Researcher: The target is a BON domain-containing protein from Micromonospora siamensis, and the binder is a nanobody.

Target sequence: MVMFWPFPDDHTWGGAAGVPDLGDDDARIATAVARLLATHAATRRQRLTVSAQNRVVILTGAVSDPHARRIAGTLAWQAPGVADVCNALRLPTPRQRA

Starting nanobody: QVQLQESGGGLVQAGGSLRLSCTTSGLTSSIIVMSWFRQAPGEEREFVGAIYRRVGLTDYADSVKGRFTISRDNAKNTFYLQMNSLKTEDTAVYYCAAIASTGVNLLDPYDYWGQGTQVTVSS

Here is the predicted structure of the unmutated complex.
Amino acid sequence: MVMFWPFPDDHTWGGAAGVPDLGDDDARIATAVARLLATHAATRRQRLTVSAQNRVVILTGAVSDPHARRIAGTLAWQAPGVADVCNALRLPTPRQRA
Amino acid sequence: QVQLQESGGGLVQAGGSLRLSCTTSGLTSSIIVMSWFRQAPGEEREFVGAIYRRVGLTDYADSVKGRFTISRDNAKNTFYLQMNSLKTEDTAVYYCAAIASTGVNLLDPYDYWGQGTQVTVSS
């Protein structure tokens, strides 16, 4: 379901309680994981895509080295606030299993 | 913010051992990676090793594997680099560096650096 931008004006709330922004944690988590992946020899030269949704880190992209895939998953768990890691990094095999 | 201070550098003969310390202060709970780097004169800064906060993951450069060990003492807010079987090519200024969970720079993930400590390995 696609939600339209909020009905109230984005720049003013007259003391009204703020809506929780669940996406802020996910953005912080994805950023931390991306920065962690840049540190390790096994992952820093790999072209990986990192996203987070509901505190689940999702790793996508192709890697040529099974060791890089394993290390990327381990690094994703280092970021504070991660609830789960979906390691979808693949060699040319299309199958994904949790 | 986080401050890092290296100590323990000095002159040591080849084959000897030395332990470097990196004392951390400030918002130390934000640190998720602590790493050691080194730089010899006229060379680029070289990664030596890293210790990750959770699950005990480490990473070492091939040139130091089996000889160097990173450890930590959370009670003292201190990280160590134990250097054994030292060689003359280990001569460099050694730096500790940290990645904070609050950092946002994707081009250079190390948010904080110490000022460096000299290690000189004589033959």
């Amino acid at each position: 379901m696609v939600m339209f931008w909020p009905f109230p004006d984005d720049h003013t709330w007259g003391g009204a309680a703020g809506v929780p922004d669940l996406g802020d944690d996910d953005a912080r988590i994805a950023t931390a994981v991306a920065r962690l992946l840049a540190t390790h020899a096994a992952t820093r030269r790999q072209r990986l895509t990192v996203s987070a949704q509901n505190r689940v880190v999702i790793l996508t992209g192709a890697v040529s080295d099974p060791h890089a895939r394993r290390i990327a998953g381990t690094l994703a768990w280092q970021a504070p606030g991660v609830a789960d890691v979906c390691n979808a990094l693949r060699l040319p095999t299309p199958r994904q299993r949790a | 913010q986080v401050q890092l201070q290296e100590s323990g550098g000095g002159l040591v003969q080849a084959g000897g051992s030395l332990r470097l310390s990196c004392t951390t202060s400030g918002l130390t709970s934000s640190i998720i990676v602590m790493s050691w780097f080194r730089q010899a004169p006229g060379e680029e800064r070289e990664f030596v090793g890293a210790i990750y906060r959770r699950v005990g993951l480490t990473d070492y450069a091939d040139s130091v594997k089996g000889r160097f060990t990173i450890s930590r003492d959370n009670a003292k807010n201190t990280f160590y680099l134990q250097m054994n079987s030292l060689k003359t090519e280990d001569t460099a200024v050694y730096y500790c560096a940290a990645i904070a969970s609050t950092g946002v720079n994707l081009l250079d993930p190390y948010d904080y650096w110490g000022q460096g400590t000299q290690v000189t390995v004589s033959s």

Where on the target is the site?

Modeller: It spans two helical stretches and adjoining loops, from Thr31 to Ala41 and from Ile71 to Pro80. Numbering is sequential along each chain, with no antibody scheme. Every structure and binding outcome here is predicted, not measured.

Researcher: In the binder's CDR3, Val104 grazes target Thr31 and Arg35, while Pro109 rests against Arg35 and Thr39, its backbone hydrogen-bonded to Arg35. With V104T and P109Y, how would affinity compare?

Modeller: Predicted affinity is lower, so the start remains the working design. Tyr109 keeps those contacts and adds target Ala38. Binder Leu57 gains target His40, while binder Tyr52 leaves Gln78. Losing proline's rigidity may matter, but neither change is isolated.

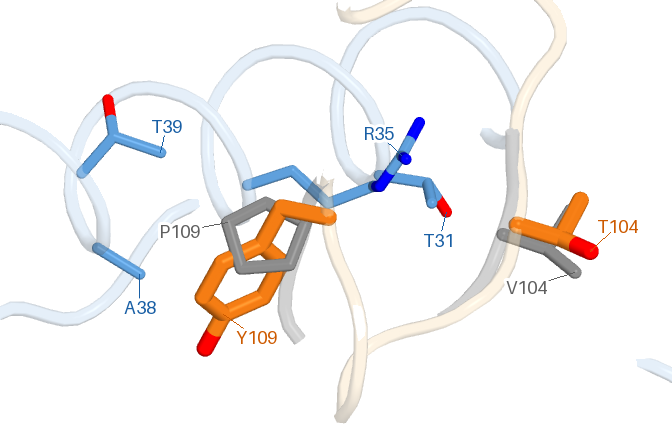
P109Y and V104T by Thr31, Arg35, Ala38 and Thr39, with old side chains gray, new ones orange and target residues blue. Only one of the repeated predictions is pictured each time, with dashes for its possible hydrogen bonds; the text follows the consensus of the predictions, so the two can differ.

Researcher: Binder Tyr52, in CDR2, lies against target Leu36, His40, Leu75 and Gln78 and hydrogen-bonds to Thr39. In CDR3, Gly103's backbone bonds to target Arg35. Would Y52H with G103Q help or hurt?

Modeller: They are predicted to hurt badly, leaving no reliable pose. Either the smaller ring or the loss of glycine's flexibility could be responsible.

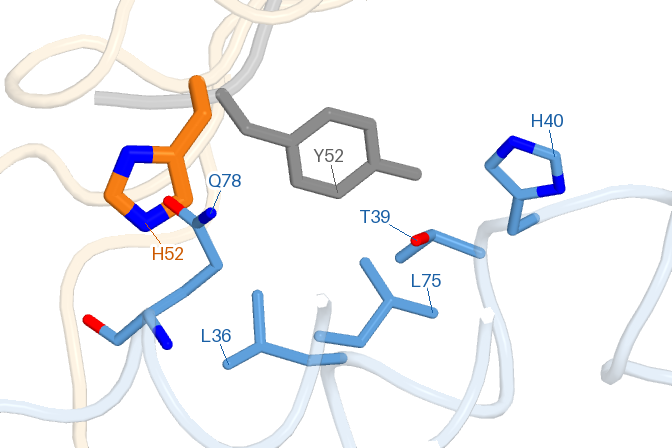
Y52H, laid onto the earlier pose, among target Leu36, Thr39, His40, Leu75 and Gln78.

Researcher: CDR3's Asp111 forms a salt bridge with target Arg35. Does D111S weaken the interaction?

Modeller: Yes, predicted binding weakens greatly, and the binder cannot be placed with confidence. Neutral serine cannot balance arginine's charge, so the bridge is probably an anchor.

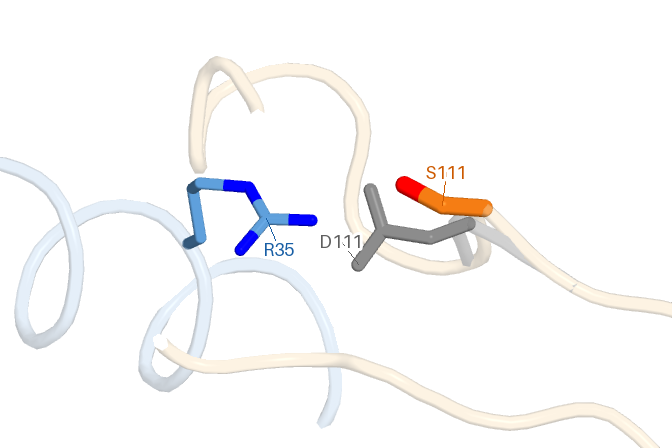
D111S, laid onto the earlier pose, beside target Arg35.

Researcher: Imagine only V104S, where the binder's valine brushes target Thr31 and Arg35. How does affinity compare?

Modeller: It is predicted to be comparable, and the change is not kept. Serine stays just as peripheral, and binder Pro109 loses target Thr39 without apparent cost.

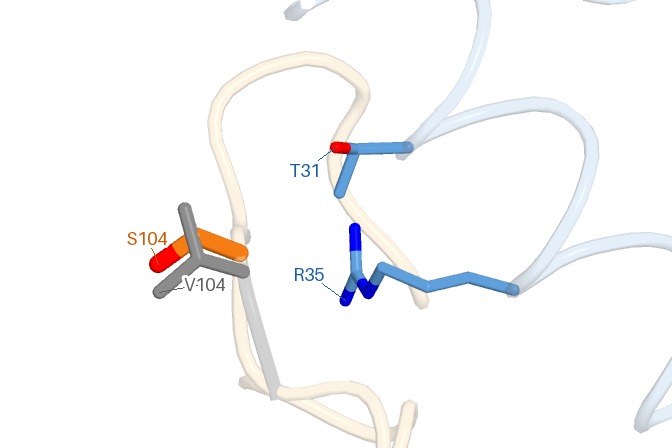
V104S near target Thr31 and Arg35.

Researcher: CDR2's Arg54 leans on target Gln78 and hydrogen-bonds to it through its own backbone. Would R54Y help or hurt?

Modeller: Neither, by the prediction, so arginine stays. Tyrosine preserves both contacts, which presumably need no charge.

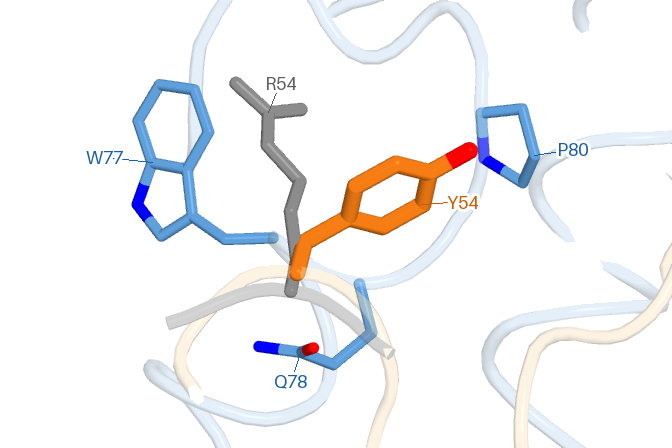
R54Y beside target Trp77, Gln78 and Pro80.

Researcher: CDR3's Leu106 packs against target Arg35, while binder Val104 skims Thr31 and Arg35. Do V104N and L106D weaken binding?

Modeller: Yes, modelled binding weakens, with no dependable pose. Aspartate might seem a natural partner for arginine, but it removes a nonpolar surface that may support that long side chain. The asparagine could also contribute.

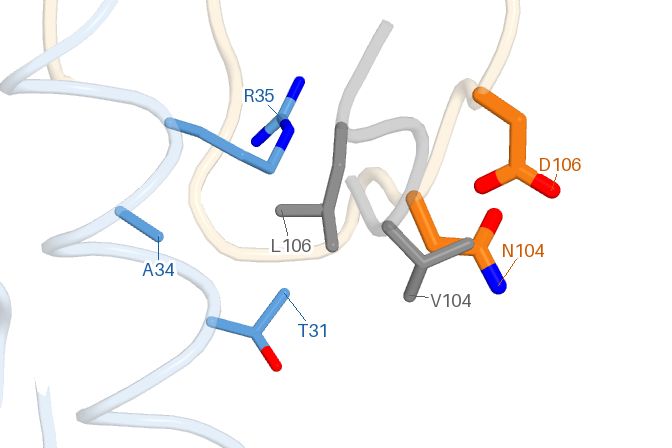
L106D and V104N, laid onto the earlier pose, by target Thr31, Ala34 and Arg35.

Researcher: CDR2's Arg53 hardly reaches target Gln78. How would a design with R53G compare?

Modeller: Expected affinity is roughly unchanged, and glycine is not adopted. It too scarcely meets Gln78. Binder Tyr52 trades target Gln78 for packing against Thr39 and a bond to His40's backbone, and binder Leu57 gains target Ile71. The arginine seems dispensable.

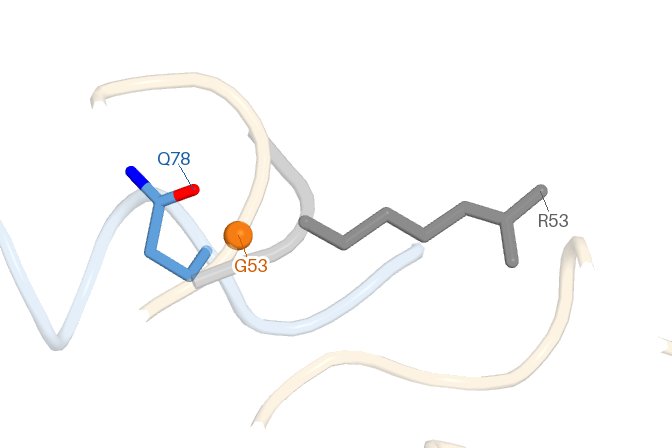
R53G near target Gln78.

Researcher: Would R53L, replacing that same lightly engaged arginine, help or hurt?

Modeller: It helps predicted binding and enters the working design. Leucine itself only grazes target Gln78, but binder Ile32's backbone now bonds to that residue. Binder Arg54 gains a bond to Gln78's backbone and contact with target Pro80, while binder Leu57 loses Leu75. Leucine may act indirectly, settling the neighbouring loops.

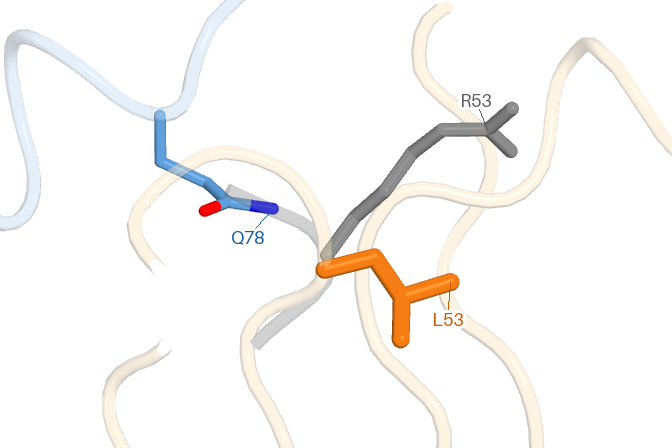
R53L near target Gln78.

Researcher: CDR1's Ile32 has that bond and sits against target Leu36 and Pro80. CDR3's Ala100 bonds through its backbone to target Arg35. Do I32L and A100V weaken the interaction?

Modeller: No, the predicted interaction tightens, and both are carried forward. The contacts stay the same, so they do not explain the gain, and neither change can take sole credit.

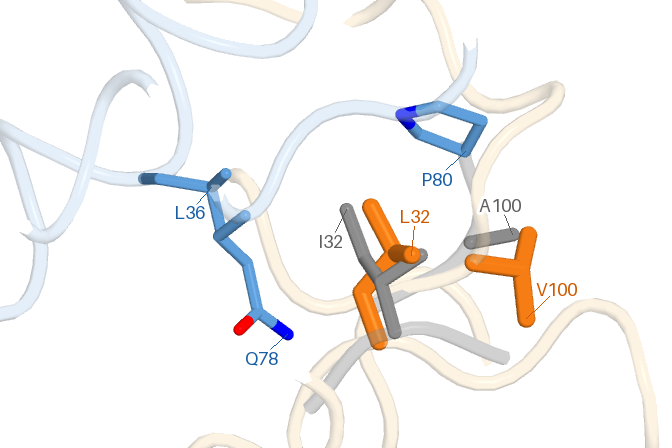
I32L and A100V, with target Leu36, Gln78 and Pro80.

Researcher: In CDR2, Val55 contacts target Thr74, Trp77 and Gln78, with a backbone bond to Gln78. Binder Asp59 meets target His40 and bonds to Ala41's backbone. How would affinity compare with V55F and D59S?

Modeller: Computed affinity is lower, so both are dropped. Phe55 retains only Trp77, and Ser59 only His40. Binder Leu32 loses its Gln78 bond, and binder Arg54's bond to the target backbone moves from Gln78 to Trp77. The ring may be too bulky, the serine too short, or both.

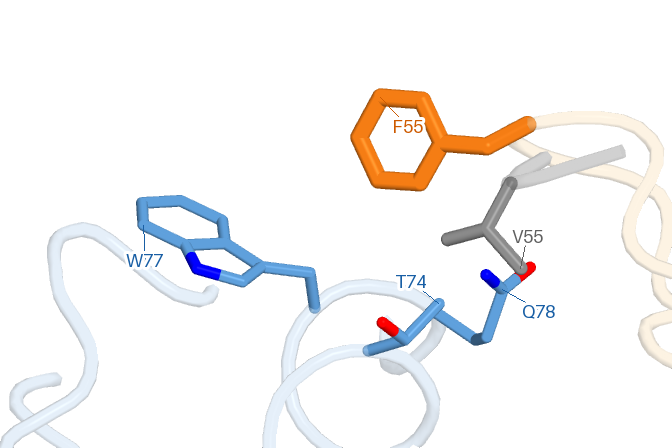
V55F beside target Thr74, Trp77 and Gln78.

Researcher: Binder Tyr52 now touches target Leu36, His40 and Leu75, and hydrogen-bonds to Thr39 and His40's backbone. Would Y52T help or hurt?

Modeller: It is expected to hurt greatly. Threonine merely brushes target Leu75 and Gln78. Binder Leu32 and Arg54 each lose a bond to Gln78, and binder Val55 leaves Thr74. Threonine is probably too short to span the two helices.

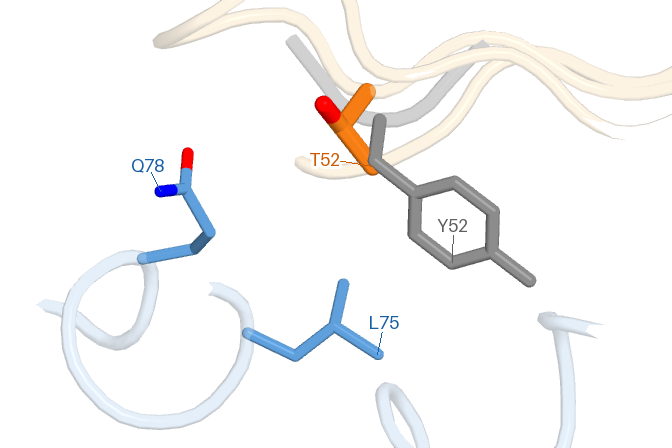
Y52T, with the old binder laid onto the new pose, by target Leu75 and Gln78.

Researcher: CDR1's Val33 makes only slight contact with target Leu36 and Gln78, as binder Val104 does with Thr31 and Arg35. Do V33I and V104M weaken binding?

Modeller: Yes, severely, in the prediction. Met104 stays peripheral. Ile33 now presses on target Leu36 and Thr39, but binder Tyr52 loses Leu36, and binder Ile99 and Pro109 lose Thr39. Isoleucine may crowd its neighbours, though methionine cannot be cleared.

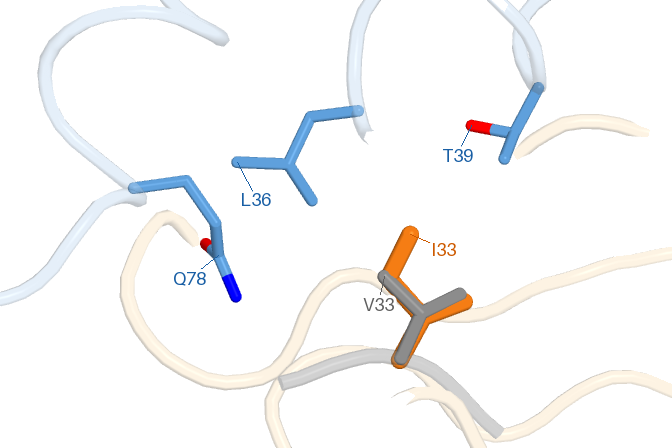
V33I among target Leu36, Thr39 and Gln78.

Researcher: CDR2's Leu57 covers target Ile71, Thr74 and Leu75. Imagine L57S together with V104T, at the fringe by target Thr31 and Arg35. What happens to affinity?

Modeller: Predicted affinity is far lower. Thr104 remains marginal, and Ser57 only grazes target Gln78. Binder Tyr52 gains contact with Gln78, but binder Leu32, Val55 and Asp59 lose hydrogen bonds. A small polar residue plausibly suits that largely nonpolar patch poorly, though the changes come together.

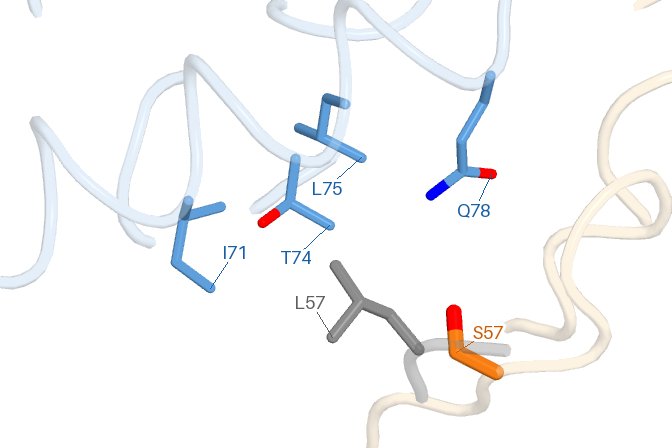
L57S by target Ile71, Thr74, Leu75 and Gln78.

Researcher: Would V104T alone, at that same fringe, help or hurt?

Modeller: Neither, really, as modelled, and valine stays. Threonine touches target Thr31 and Arg35 just as lightly. That points to L57S as the cause of the previous loss.

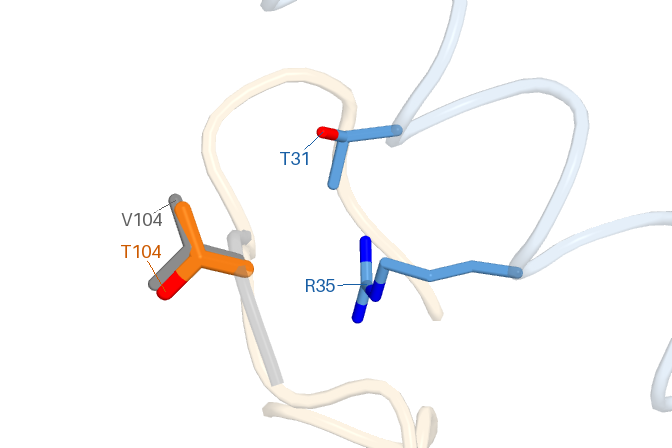
V104T near target Thr31 and Arg35.

Researcher: Does Y52H alone weaken the interaction, given that the binder's tyrosine links target Leu36, Thr39 and His40 with Leu75?

Modeller: Yes, the predicted loss is large. Histidine contacts Leu75 and Gln78 and bonds to the latter, but abandons Leu36, Thr39 and His40. Binder Leu32 and Val55 lose their Gln78 bonds, and Val55 leaves target Trp77. An aromatic ring apparently is not enough without tyrosine's reach and hydroxyl.

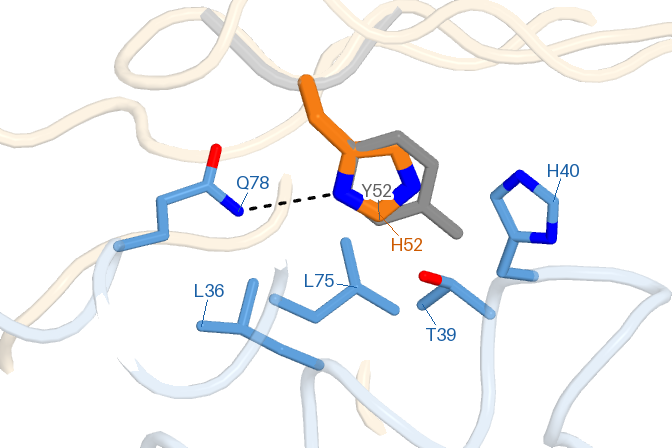
Y52H, with the old binder laid onto the new pose, among target Leu36, Thr39, His40, Leu75 and Gln78.

Researcher: Binder Arg54 now rests on target Gln78 with two hydrogen bonds. How would R54Y compare in this setting?

Modeller: Expected affinity is lower. Tyrosine keeps the packing and its own backbone's bond, but loses the bond to Gln78's backbone. The starting design lacks that bond, which may be why the same change is neutral there.

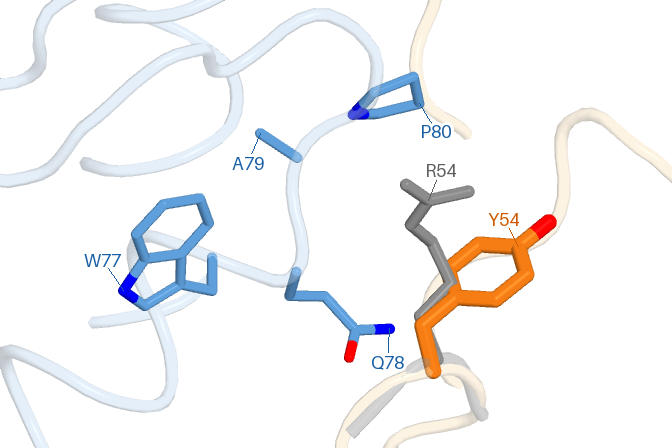
R54Y beside target Trp77, Gln78, Ala79 and Pro80.

Researcher: Binder Leu57 lies on target Ile71, Thr74 and Leu75, and binder Asp111 pairs with Arg35. Would L57A with D111Q help or hurt?

Modeller: They sharply hurt predicted binding, and no trustworthy pose emerges. One removes nonpolar bulk and the other a charge. The serine changes at these positions suggest either could be costly.

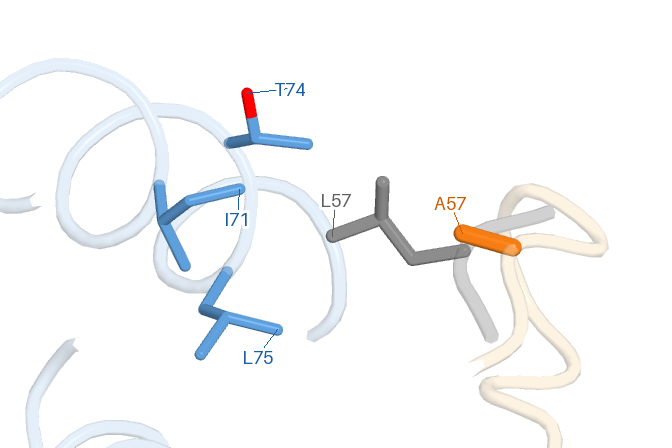
L57A, laid onto the earlier pose, by target Ile71, Thr74 and Leu75.

Researcher: CDR3's Ile99 packs against target Thr39. Does I99V weaken the interaction?

Modeller: No, it is predicted to tighten, and valine joins the working design. Val99 only skims target Arg35 and Thr39, and binder Tyr52 loses Leu36, so the contacts do not account for the gain. Relief of crowding is one possibility.

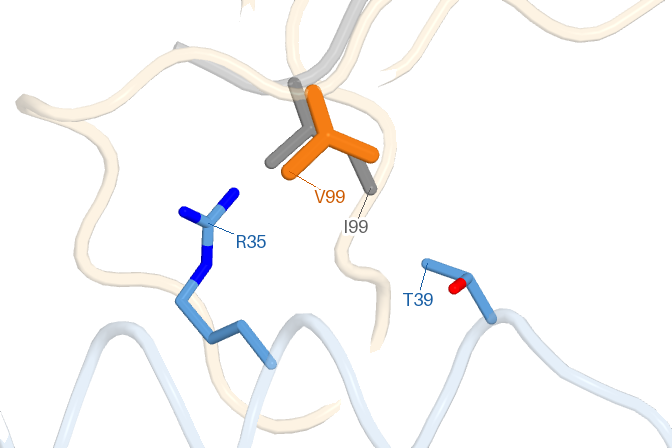
I99V near target Arg35 and Thr39.

Researcher: Binder Val104 still just brushes target Thr31 and Arg35. Imagine V104T on this working design. How does affinity compare?

Modeller: Computed affinity is about the same, so it is not kept. Binder Tyr52 regains target Leu36, but threonine stays at the edge, probably too little engaged to matter.

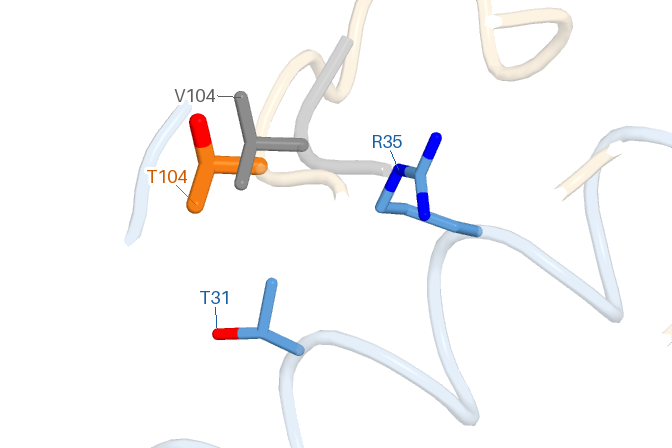
V104T beside target Thr31 and Arg35.

Researcher: Which design is best overall?

Modeller: The one carrying I32L, R53L, I99V and A100V. Its predicted binding is far better than the start's, and its interface is modelled with confidence.

Final sequence: QVQLQESGGGLVQAGGSLRLSCTTSGLTSSILVMSWFRQAPGEEREFVGAIYLRVGLTDYADSVKGRFTISRDNAKNTFYLQMNSLKTEDTAVYYCAAVVSTGVNLLDPYDYWGQGTQVTVSS

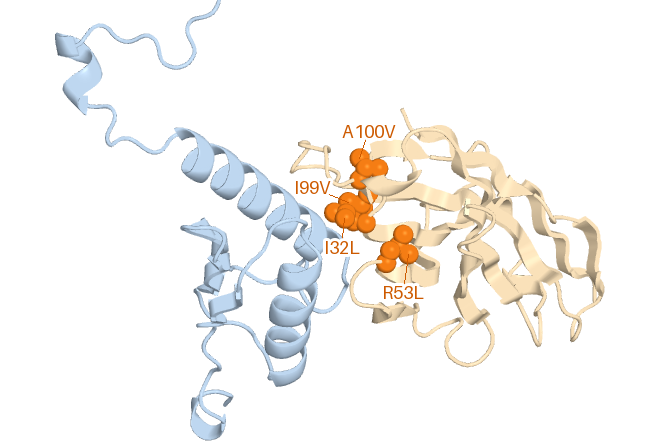
The whole final complex, target pale blue and binder pale orange, with side chains that differ from the start as orange spheres.

Researcher: What does this target want from a binder?

Modeller: The predictions favor a CDR3 that surrounds target Arg35, with a negative charge at binder position 111, nonpolar packing from Leu106 and Pro109, and backbone hydrogen bonds from positions 100, 103, 105 and 109. In CDR2, they favor Tyr52 bridging the helices, hydrophobic Leu57 by target Ile71, and Arg54, probably with a compact Val55, holding target Gln78. Binder Leu53 and Val99 are preferred despite little direct contact, as is the pair Leu32 and Val100. Position 104 tolerates serine or threonine without benefit.

They argue against shortening binder Tyr52 or Leu57 and against neutralizing Asp111. Less certainly, since these changes come only in pairs, they disfavor extra bulk at binder positions 33, 55, 103 and 109, serine at 59 and aspartate at 106.